Binding this target poses a mixed chemical problem. The site offers an exposed strand edge whose backbone can pair with a binder strand, greasy patches beside it, and a rim where positive and negative side chains sit close together. A binder has to satisfy all three at once. The target is a bacterial HAD-superfamily hydrolase (subfamily IA, variant 3), and the binder is a 69-residue miniprotein. Structures and binding outcomes alike were computed here; nothing was measured.

Target sequence: MKLVERPKAVFWDIDGTLITTEGLHFEVIRDWCAGHGYLLTEEANIELLGKTMPEKWAILQPRLPAGLTEDAFRADCACAYMAGLRADMMRPGPVAAVKRLHTLGVLQAAVSNGEAPVIEANLRVLGLWELMAFTVCGNDVACGKPAPDPYQEAARRAGLAPHECMAVEDSIVGVTSAVTGGLVTLAWPEADAGAPVELPGATLTLRDDADFPWAAFEA

Starting binder sequence: MELEDLVAFLSRDGELVYAIFRLIDRDKVYQVIIPREEYNGDPDLDRLLRIAERLAEEGKAEFLYEVRR

A model of the two together, with the target as the first chain:
């Protein structure tokens, strides 16, 4: 039995949690690779899922022409991503939850393996940038998700112990990061997936937006 | 089904305001979230467990994952 007091902060994953971005991320990297003579298939993209841009570069570099750089890859993909980003990619349930938690005075931040300008662009297109006290990006920590570093850094910046914080995640990589970091971990996978996504270790898995633990924040 | 785990959220006054029961049947783990209207009075975890078991018998437990050996 685990007793959980009211979380003092909520830390949000972005990709897949607040906004459905997997398709855009794939298209951007695929088009960049194609412009350099490498056809990135959907099958090959599976290996890239959930990784930081440096990790993706390490995988892709051996398949690309000599003379390309990680810096160009990251900059060009960020630019193309931001150009293709749309507000209708939002997940309405999680976005509404951020806004409601804000009206309740709950401290909130975004925690992502992504690049800082991409994180800002995502939060701005969702109308959430001003509601976040801070962001933790891939470059802010030594090790990204699934390592606990990003969520432990978020807790440190909030001035809170990890167990006083709730993480909201959609993936096993992110759930592992938050659980290993010692946070109360809410898994909120997308409902339109085929078979239910298995996210062992999460404190709570939401299959229905109505099941968000509002009582824990309103009491 | 057997109780695998229980998570209980408490108010500032120590009242139980949200409970999640994790139930296991063989290798499969299920979750039951106690309906909001059931939190009348002080925490009575035995009562809430019986509600969770009844909800599971009614097919209202949500599959989460399978335990791998």
């Amino acid at each position: 039995m685990k007793l959980v007091e009211r979380p003092k902060a909520v830390f949000w994953d972005i990709d897949g949690t607040l906004i459905t971005t997997e398709g855009l991320h794939f298209e951007v990297i695929r088009d960049w690779c194609a412009g350099h003579g490498y056809l990135l298939t959907e099958e090959a993209n599976i290996e890239l899922l959930g990784k930081t841009m440096p990790e993706k570069w390490a995988i892709l570099q051996p398949r690309l022409p000599a003379g390309l750089t990680e810096d160009a890859f990251r900059a060009d993909c960020a630019c193309a991503y931001m150009a293709g980003l749309r507000a209708d990619m939002m997940r309405p349930g999680p976005v509404a939850a951020v806004k409601r938690l804000h009206t309740l005075g709950v401290l909130q931040a975004a925690v992502s393996n992504g690049e800082a300008p991409v994180i800002e662009a995502n939060l701005r297109v969702l109308g959430l940038w001003e509601l976040m006290a801070f962001t933790v990006c891939g470059n802010d920590v030594a090790c990204g998700k699934p390592a606990p570093d990003p969520y432990q850094e978020a807790a440190r910046r909030a001035g809170l112990a990890p167990h006083e914080c709730m993480a909201v995640e959609d993936s096993i990589v992110g759930v592992t990061s938050a659980v290993t970091g010692g946070l109360v971990t809410l898994a909120w996978p997308e409902a339109d997936a085929g078979a239910p996504v298995e996210l062992p270790g999460a404190t709570l898995t939401l299959r229905d937006d109505a099941d968000f633990p509002w009582a824990a924040f309103e009491a | 089904m057997e109780l695998e785990d229980l998570v209980a959220f408490l108010s500032r006054d120590g009242e139980l305001v949200y409970a999640i029961f994790r139930l296991i049947d063989r290798d499969k783990v299920y979750q039951v979230i106690i309906p909001r209207e059931e939190y009348n009075g002080d925490p009575d975890l035995d009562r809430l467990l019986r509600i969770a078991e009844r909800l599971a018998e009614e097919g209202k437990a949500e599959f989460l994952y399978e335990v791998r050996r």

In the starting model, binder strand 1 paired with the target strand at Lys2 and Val4, and binder Phe9 packed on target Val4, Met166, Val184 and Ala216. Strands 2 and 3 covered target Leu204, Thr205 and Asp211. Strand 4 ran past target Glu198 and Arg207. Each design below altered the running best, meaning the best-predicted binder up to that point.

### Design 1: positions 6 and 8

Quick pass on Leu6→Thr + Ala8→Gly: predicted to hurt binding badly, so the running best stayed as it was. Both residues sat in strand 1. Leu6 had packed on target Met1 and paired with Lys2 through its backbone; Ala8 had paired with Lys2 and Val4. The new model gave no reliable placement, so the new contacts could not be read. Threonine is more polar than leucine, which may have suited Met1 less well.

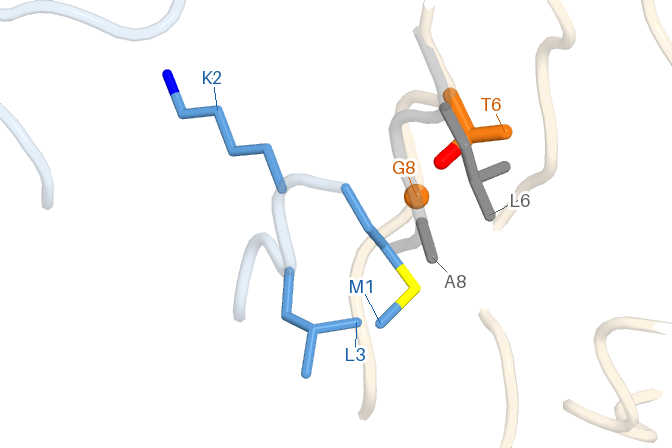
Leu6→Thr and Ala8→Gly laid onto the earlier pose, with the old side chain gray, the new one orange, and target Met1, Lys2 and Leu3 blue. Dashes in these pictures mark polar contacts in a single prediction; a bond that most other predictions lack is treated as absent in the text.

### Design 2: positions 12 and 63

Relative to the running best, Arg12→Val + Phe63→Trp was predicted to weaken the association with the target greatly, and it was not kept. Arg12, in a loop, had sat near target Arg6, a like charge. Phe63, in strand 4, had packed on target Glu198 while its backbone hydrogen-bonded to Arg207. Removing a like charge might have been expected to help, but the pair was not rescued by it. With no dependable pose, the contacts offered no explanation.

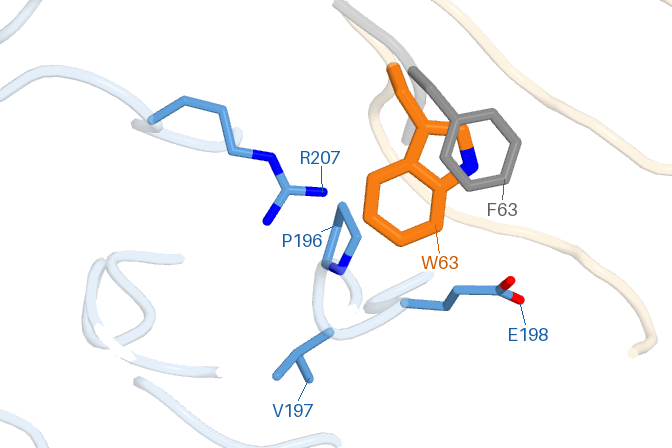
Phe63→Trp laid onto the earlier pose, near target Pro196, Val197, Glu198 and Arg207.

### Design 3: positions 18 and 22

According to the structural model, Tyr18→Gln + Arg22→Lys increased predicted binding to the target, and the pair became the running best. Both positions lay in strand 2. Tyr18 had packed on target Leu204 and Pro213, and its side chain had hydrogen-bonded to the backbone of Asp211; Gln18 kept only the Pro213 contact. Lys22 preserved the side-chain hydrogen bonds that Arg22 had made to the backbone of Ala202 and Thr203. Val17 also gained packing on Ala216. Lysine keeps arginine's positive charge, which probably made that exchange easy to accommodate, but the gain could not be assigned to either substitution.

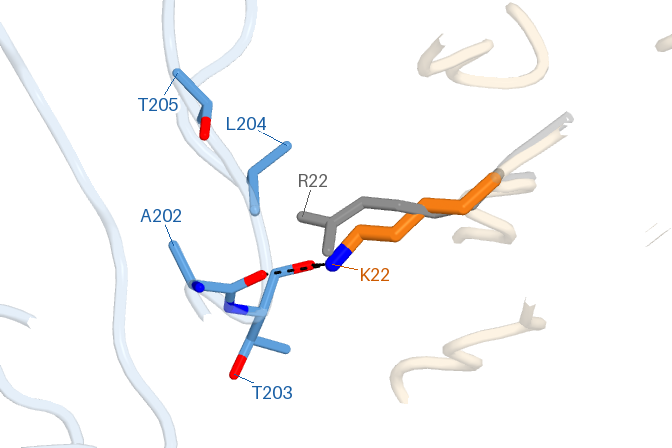
Arg22→Lys beside target Ala202, Thr203, Leu204 and Thr205.

### Design 4: positions 7, 10, 12 and 31

If the binder was given Val7→Leu + Leu10→Asp + Arg12→Lys + Gln31→Asn, it was expected to bind the target far worse; the running best was unchanged. In strand 1, Val7 had packed on target Thr203, and Leu10 on Leu3 and Glu5, with backbone pairing to Val4 and Arg6. Arg12 had sat near Arg6, and the Gln31 side chain, in strand 3, had hydrogen-bonded to the backbone of Thr205. The new pose was too uncertain to read. Aspartate put a negative charge where leucine had packed, close to target Glu5, a plausible contributor among four changes.

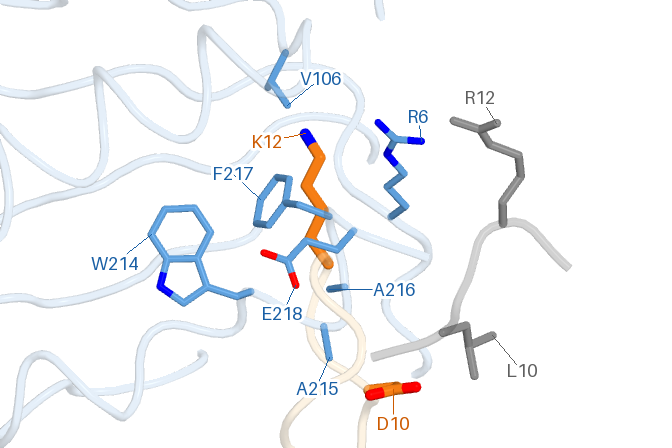
Leu10→Asp and Arg12→Lys laid onto the earlier pose, with target Arg6, Val106, Trp214, Ala215, Ala216, Phe217 and Glu218.

### Design 5: positions 22 and 65

Quick pass on Lys22→Phe + Tyr65→Trp: predicted to hurt binding severely, and the running best stood. Lys22 had reached the backbone of target Ala202 and Thr203 with side-chain hydrogen bonds. Tyr65, in strand 4, had packed on Glu198 and Pro200. No trustworthy placement emerged for the new side chains. Phenylalanine's side chain cannot form hydrogen bonds like lysine's, which may account for part of the fall.

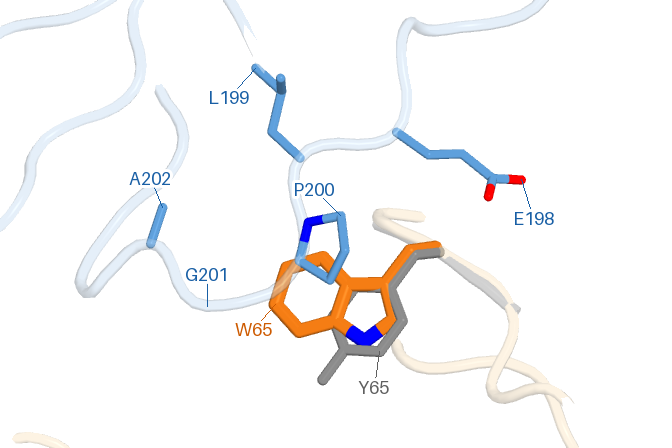
Tyr65→Trp laid onto the earlier pose, near target Glu198, Leu199, Pro200, Gly201 and Ala202.

### Design 6: positions 12, 20, 31 and 63

Relative to the running best, Arg12→Gln + Ile20→Val + Gln31→Arg + Phe63→Leu was predicted to weaken the association with the target by a wide margin, and was set aside. Arg12 had been near target Arg6, Ile20 had packed on Leu204, Gln31 had bonded to the Thr205 backbone, and Phe63 had covered Glu198 while its backbone bonded to Arg207. The modelled pose was unreliable, and four simultaneous changes left the cause open.

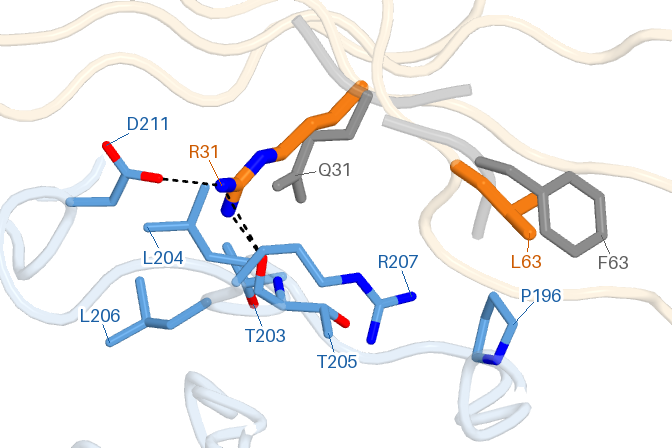
Gln31→Arg and Phe63→Leu with target Pro196, Thr203, Leu204, Thr205, Leu206, Arg207 and Asp211.

### Design 7: positions 6 and 31

According to the structural model, Leu6→Arg + Gln31→Glu sharply decreased predicted binding to the target, leaving the running best in place. Yet the contacts survived. Arg6 of the binder still packed on target Met1 and paired with Lys2, while Glu31 still hydrogen-bonded to the Thr205 backbone and added packing on Thr205. The contact list therefore did not explain the loss. Each substitution replaced an uncharged side chain with a charged one, which may have carried a cost.

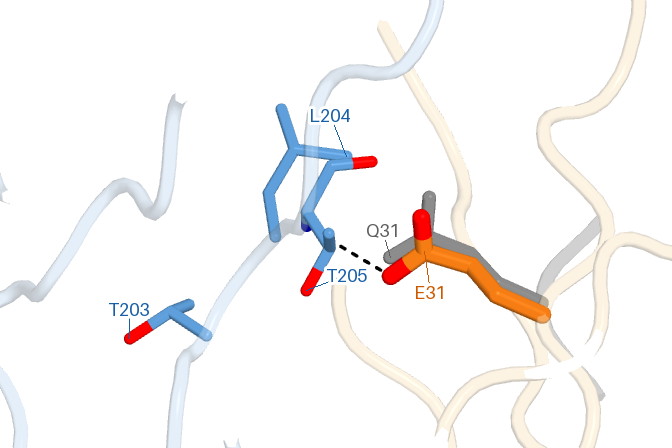
Gln31→Glu beside target Thr203, Leu204 and Thr205.

### Design 8: positions 12 and 31

If the binder was given Arg12→Pro + Gln31→Arg, it was expected to bind the target far worse, so nothing was carried forward. Arg12 had lain near the like-charged target Arg6, and the Gln31 side chain had bonded to the Thr205 backbone. Neither new residue could be placed with confidence. A charged side chain at position 31 may again have been unwelcome, though proline's rigidity in the loop was an equally possible cause.

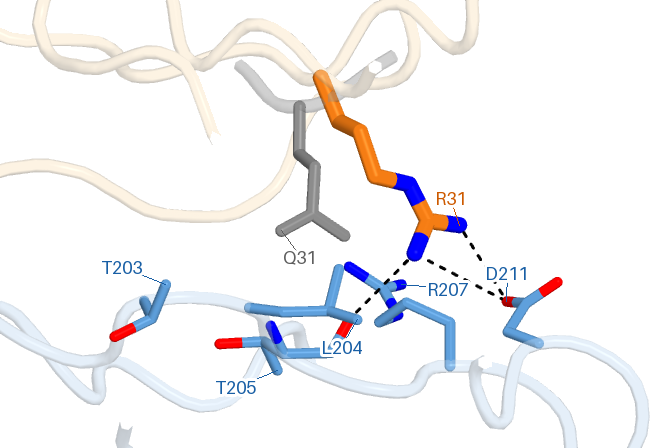
Gln31→Arg with target Thr203, Leu204, Thr205, Arg207 and Asp211.

### Design 9: positions 18 and 63

Quick pass on Gln18→Phe + Phe63→Met: predicted to hurt binding, plainly though not drastically; the running best held. Phe18 packed on target Leu204 as well as Pro213, more than Gln18 had done. Met63 made only slight contact with Arg207, losing the packing on Glu198 and the backbone hydrogen bond to Arg207. Glu62 gained a salt bridge with Arg207, but Lys22 lost its bond to Thr203, Leu10 its pairing with Arg6, and Val17 its Ala216 contact. These losses may have outweighed the gains.

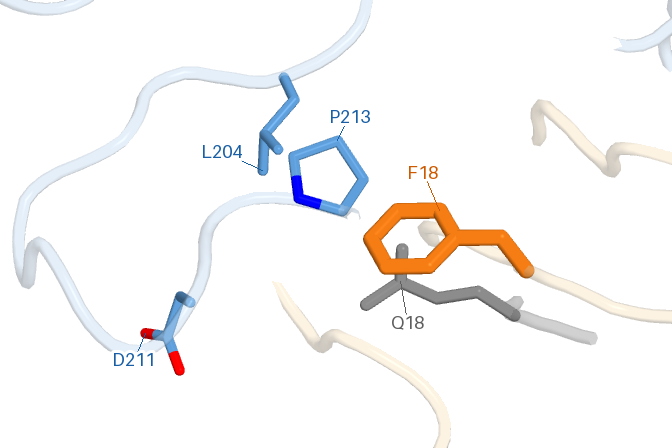
Gln18→Phe beside target Leu204, Asp211 and Pro213.

### Design 10: positions 55 and 62

Relative to the running best, Leu55→Arg + Glu62→Ser was predicted to strengthen the association with the target, and it became the new running best. Position 55, in helix 1, made no lasting target contact before or after. Ser62, in strand 4, still packed on target Arg207, as Glu62 had. Elsewhere the Glu66 backbone gained a hydrogen bond to Glu198, while Val17 lost its packing on Ala216. Giving up a negative charge facing Arg207 would not obviously help, so the contacts explained the gain only partly.

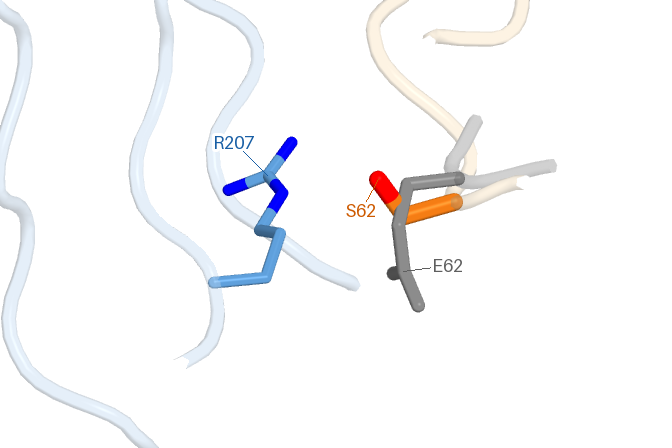
Glu62→Ser facing target Arg207.

### Design 11: positions 6 and 31

According to the structural model, Leu6→Ala + Gln31→Thr greatly decreased predicted binding to the target, and the running best was retained. Ala6 still touched target Met1 and paired with Lys2. Thr31, however, had only slight contact with Leu204 and Thr205, and the side-chain bond to the Thr205 backbone was gone. Lys22 also lost both its bonds, to Ala202 and Thr203, and Ile33 its packing on Leu204. New contacts from Ala8 to Met1 and from Tyr65 to Pro196 and Val197 did not compensate. Threonine's shorter side chain may have reached less well than glutamine's.

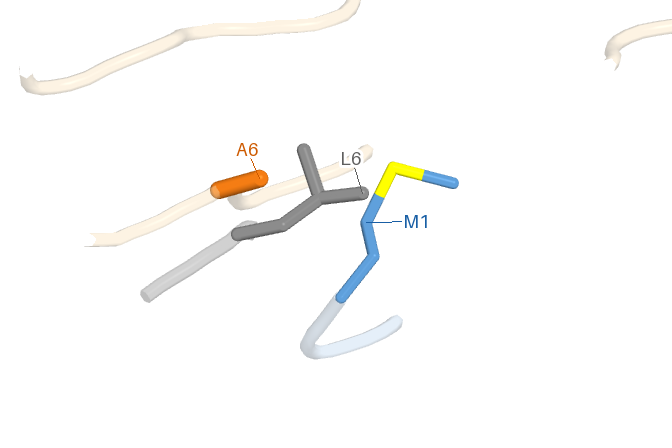
Leu6→Ala against target Met1.

### Design 12: positions 10 and 64

If the binder was given Leu10→Ser + Leu64→Ala, it was expected to bind the target far worse, and the running best stayed. Leu10 had packed on target Leu3 and Val4 while pairing with the Val4 backbone; Leu64, in strand 4, had packed on Thr205. The model could not settle a pose. Both substitutions removed greasy bulk, a likely handicap against these residues.

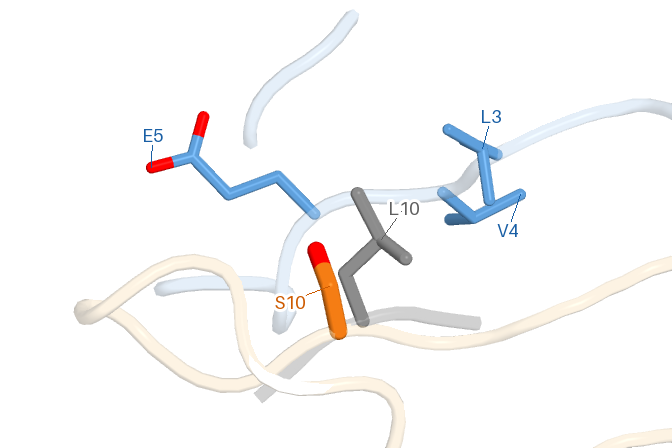
Leu10→Ser near target Leu3, Val4 and Glu5.

### Design 13: positions 35 and 62

Quick pass on Pro35→Phe + Ser62→Asp: predicted to help binding, and carried forward as the running best. Pro35, in strand 3, had made no steady contact; Phe35 lightly touched target Ala210 and Asp211. Asp62 packed on Arg207 but also sat near the like-charged Asp211. Val17 regained Ala216, and the Gln18 side chain bonded to the Asp211 backbone. Attraction between Asp62 and Arg207 may have outweighed repulsion from Asp211, though Phe35 could equally have mattered.

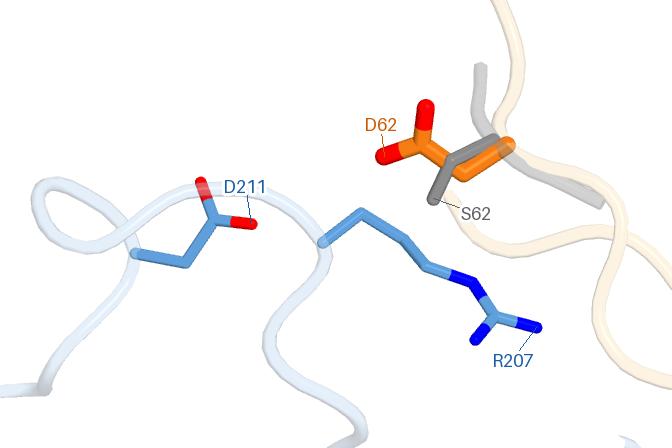
Ser62→Asp between target Arg207 and Asp211.

### Design 14: positions 25 and 62

Relative to the running best, Asp25→Trp + Asp62→Ser was predicted to weaken the association with the target, and it was dropped. Position 25, in strand 2, had no steady target contact with either residue. Ser62 made only a marginal contact with target Arg207, where Asp62 had packed. Arg12 gained packing on Ala219. Losing the charge opposite Arg207 may have contributed, but Trp25 was not tested separately.

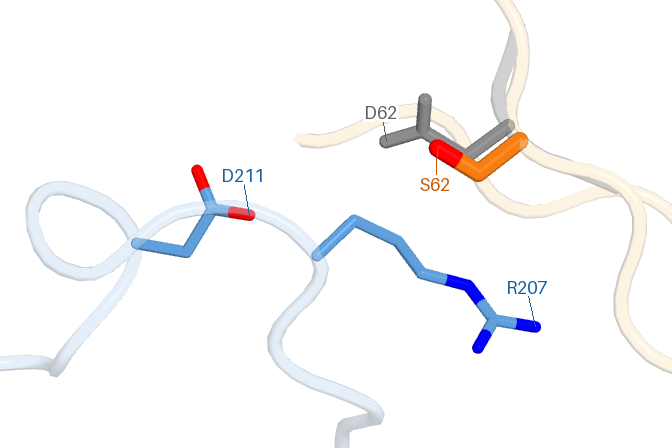
Asp62→Ser near target Arg207 and Asp211.

### Design 15: positions 11, 18, 20 and 39

According to the structural model, Ser11→Asn + Gln18→Thr + Ile20→Val + Tyr39→Phe increased predicted binding to the target, and all four were carried forward. Asn11, in a loop, lightly touched target Ala215. Thr18 gave up the bond to the Asp211 backbone and kept a faint contact with Pro213. Val20 still packed on Leu204, and loop residue 39 touched nothing steadily before or after. Arg12 gained Ala219, while Leu45 lost Met1. The contacts did not show which substitution helped.

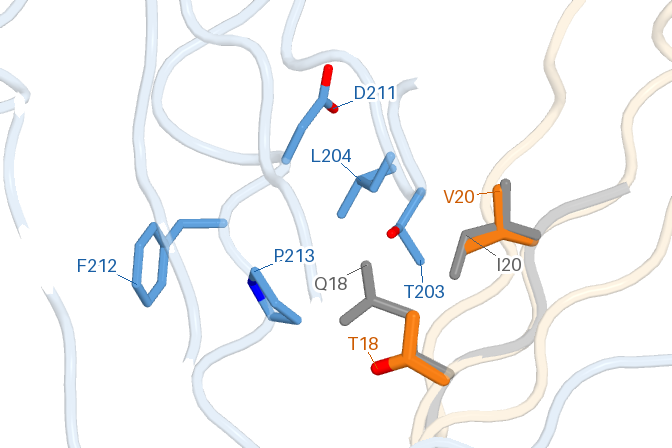
Gln18→Thr and Ile20→Val with target Thr203, Leu204, Asp211, Phe212 and Pro213.

### Design 16: positions 8 and 35

If the binder was given Ala8→Tyr + Phe35→Ile, it was expected to bind the target far worse, so the running best remained. Tyr8 kept the backbone pairing with target Lys2 and Val4 and even added packing on Met1 and Leu3. Ile35 lost the contact that Phe35 had made with Asp211. That single loss seemed too small to explain so large a drop; tyrosine's bulk in place of alanine may have carried a cost the contacts did not show.

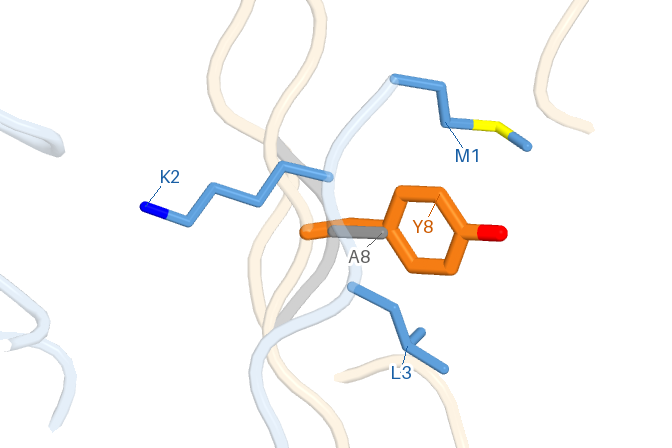
Ala8→Tyr beside target Met1, Lys2 and Leu3.

### Design 17: positions 35 and 63

Quick pass on Phe35→Met + Phe63→Tyr: predicted to hurt binding, a plain loss, and not kept. Met35 still packed on target Asp211. Tyr63 kept Pro196 and its backbone bond to Arg207 but lost Glu198. Gln31 gained packing on Thr205, and Leu64 paired with Val197, yet Leu64 lost its backbone bond to Arg207, Glu66 its backbone bond to Glu198, and Lys22 its bond to Thr203. The fall may reflect those lost hydrogen bonds.

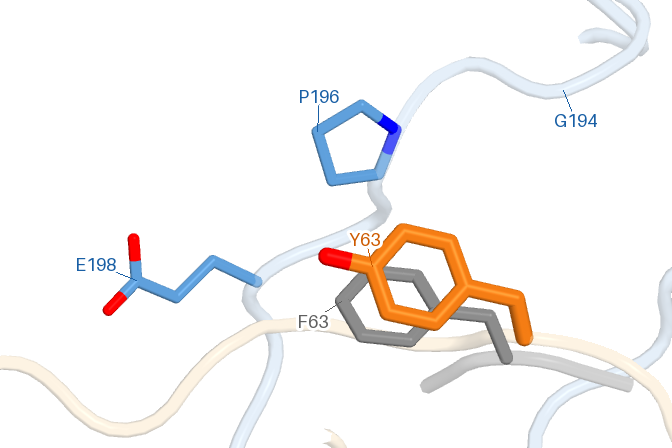
Phe63→Tyr near target Gly194, Pro196 and Glu198.

### Design 18: positions 12 and 64

Relative to the running best, Arg12→Leu + Leu64→Tyr was predicted to weaken the association with the target heavily, and the running best was unchanged. Arg12 had packed on target Ala219. Leu64 had packed on Thr205, with its backbone bonded to Arg207. No firm pose was available for comparison. Tyrosine is larger and more polar than leucine, which may have suited Thr205 poorly.

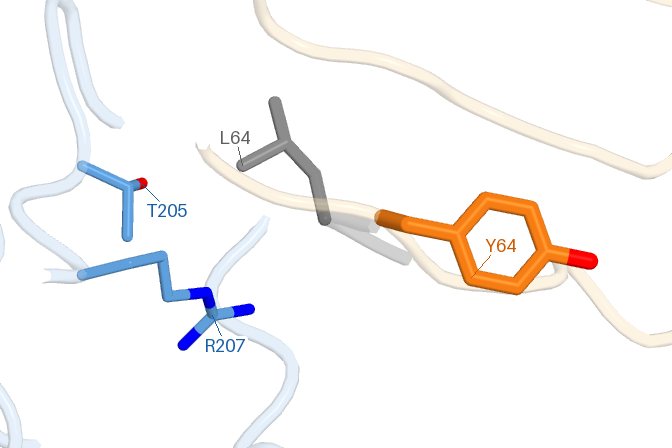
Leu64→Tyr laid onto the earlier pose, near target Thr205 and Arg207.

### The best design and what this target wants

The overall best was the binder from design 15, which also carried the changes of designs 3, 10 and 13. It was predicted to bind far better than the start.

Best binder sequence: MELEDLVAFLNRDGELVTAVFKLIDRDKVYQVIIFREEFNGDPDLDRLLRIAERRAEEGKADFLYEVRR

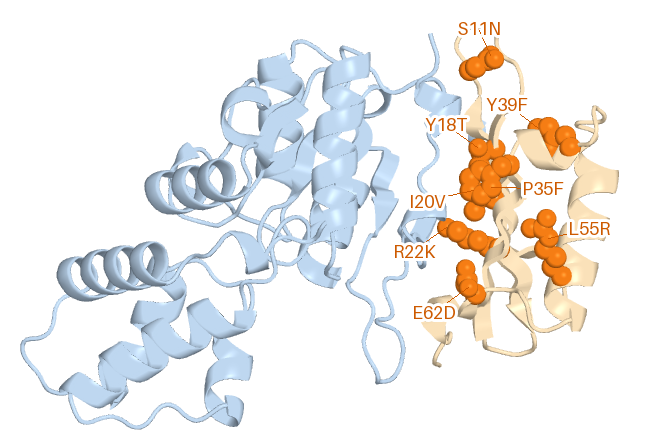
The whole final complex, with the target pale blue, the binder pale orange, and side chains that differ from the start shown as orange spheres.

The predictions favored a strand 1 that pairs with target Lys2 and Val4 while presenting leucine at 6 and 10 and small alanine at 8. Polar, charged or resized replacements there all fell, though always in company.

In strand 2, position 18 favored glutamine and then threonine over an aromatic ring, while position 22 favored a long, positively charged side chain that bonds to the backbone of Ala202 and Thr203. Valine at 20 appeared in both a losing and a winning set, so it looked tolerated rather than proven.

Gln31 looked worth keeping for its bond to the Thr205 backbone: asparagine, arginine, glutamate and threonine all came with large predicted losses, though none was tried alone. Arg12 was similar; five different replacements fell, despite its starting position near the like-charged Arg6.

In strand 4, phenylalanine at 63, leucine at 64 and tyrosine at 65 outlasted every alternative tried. At 62, aspartate facing Arg207 was favored, with doubt, because serine appeared in one gain and one loss and Asp211 lies close by. Phe35 was likewise favored over isoleucine and methionine, but never in isolation.

What the predictions warned against was charge or polarity in place of strand 1's leucines, an aromatic ring at 18 or 22, and judging a design by contact count alone: several kept or gained contacts and were still predicted to bind worse.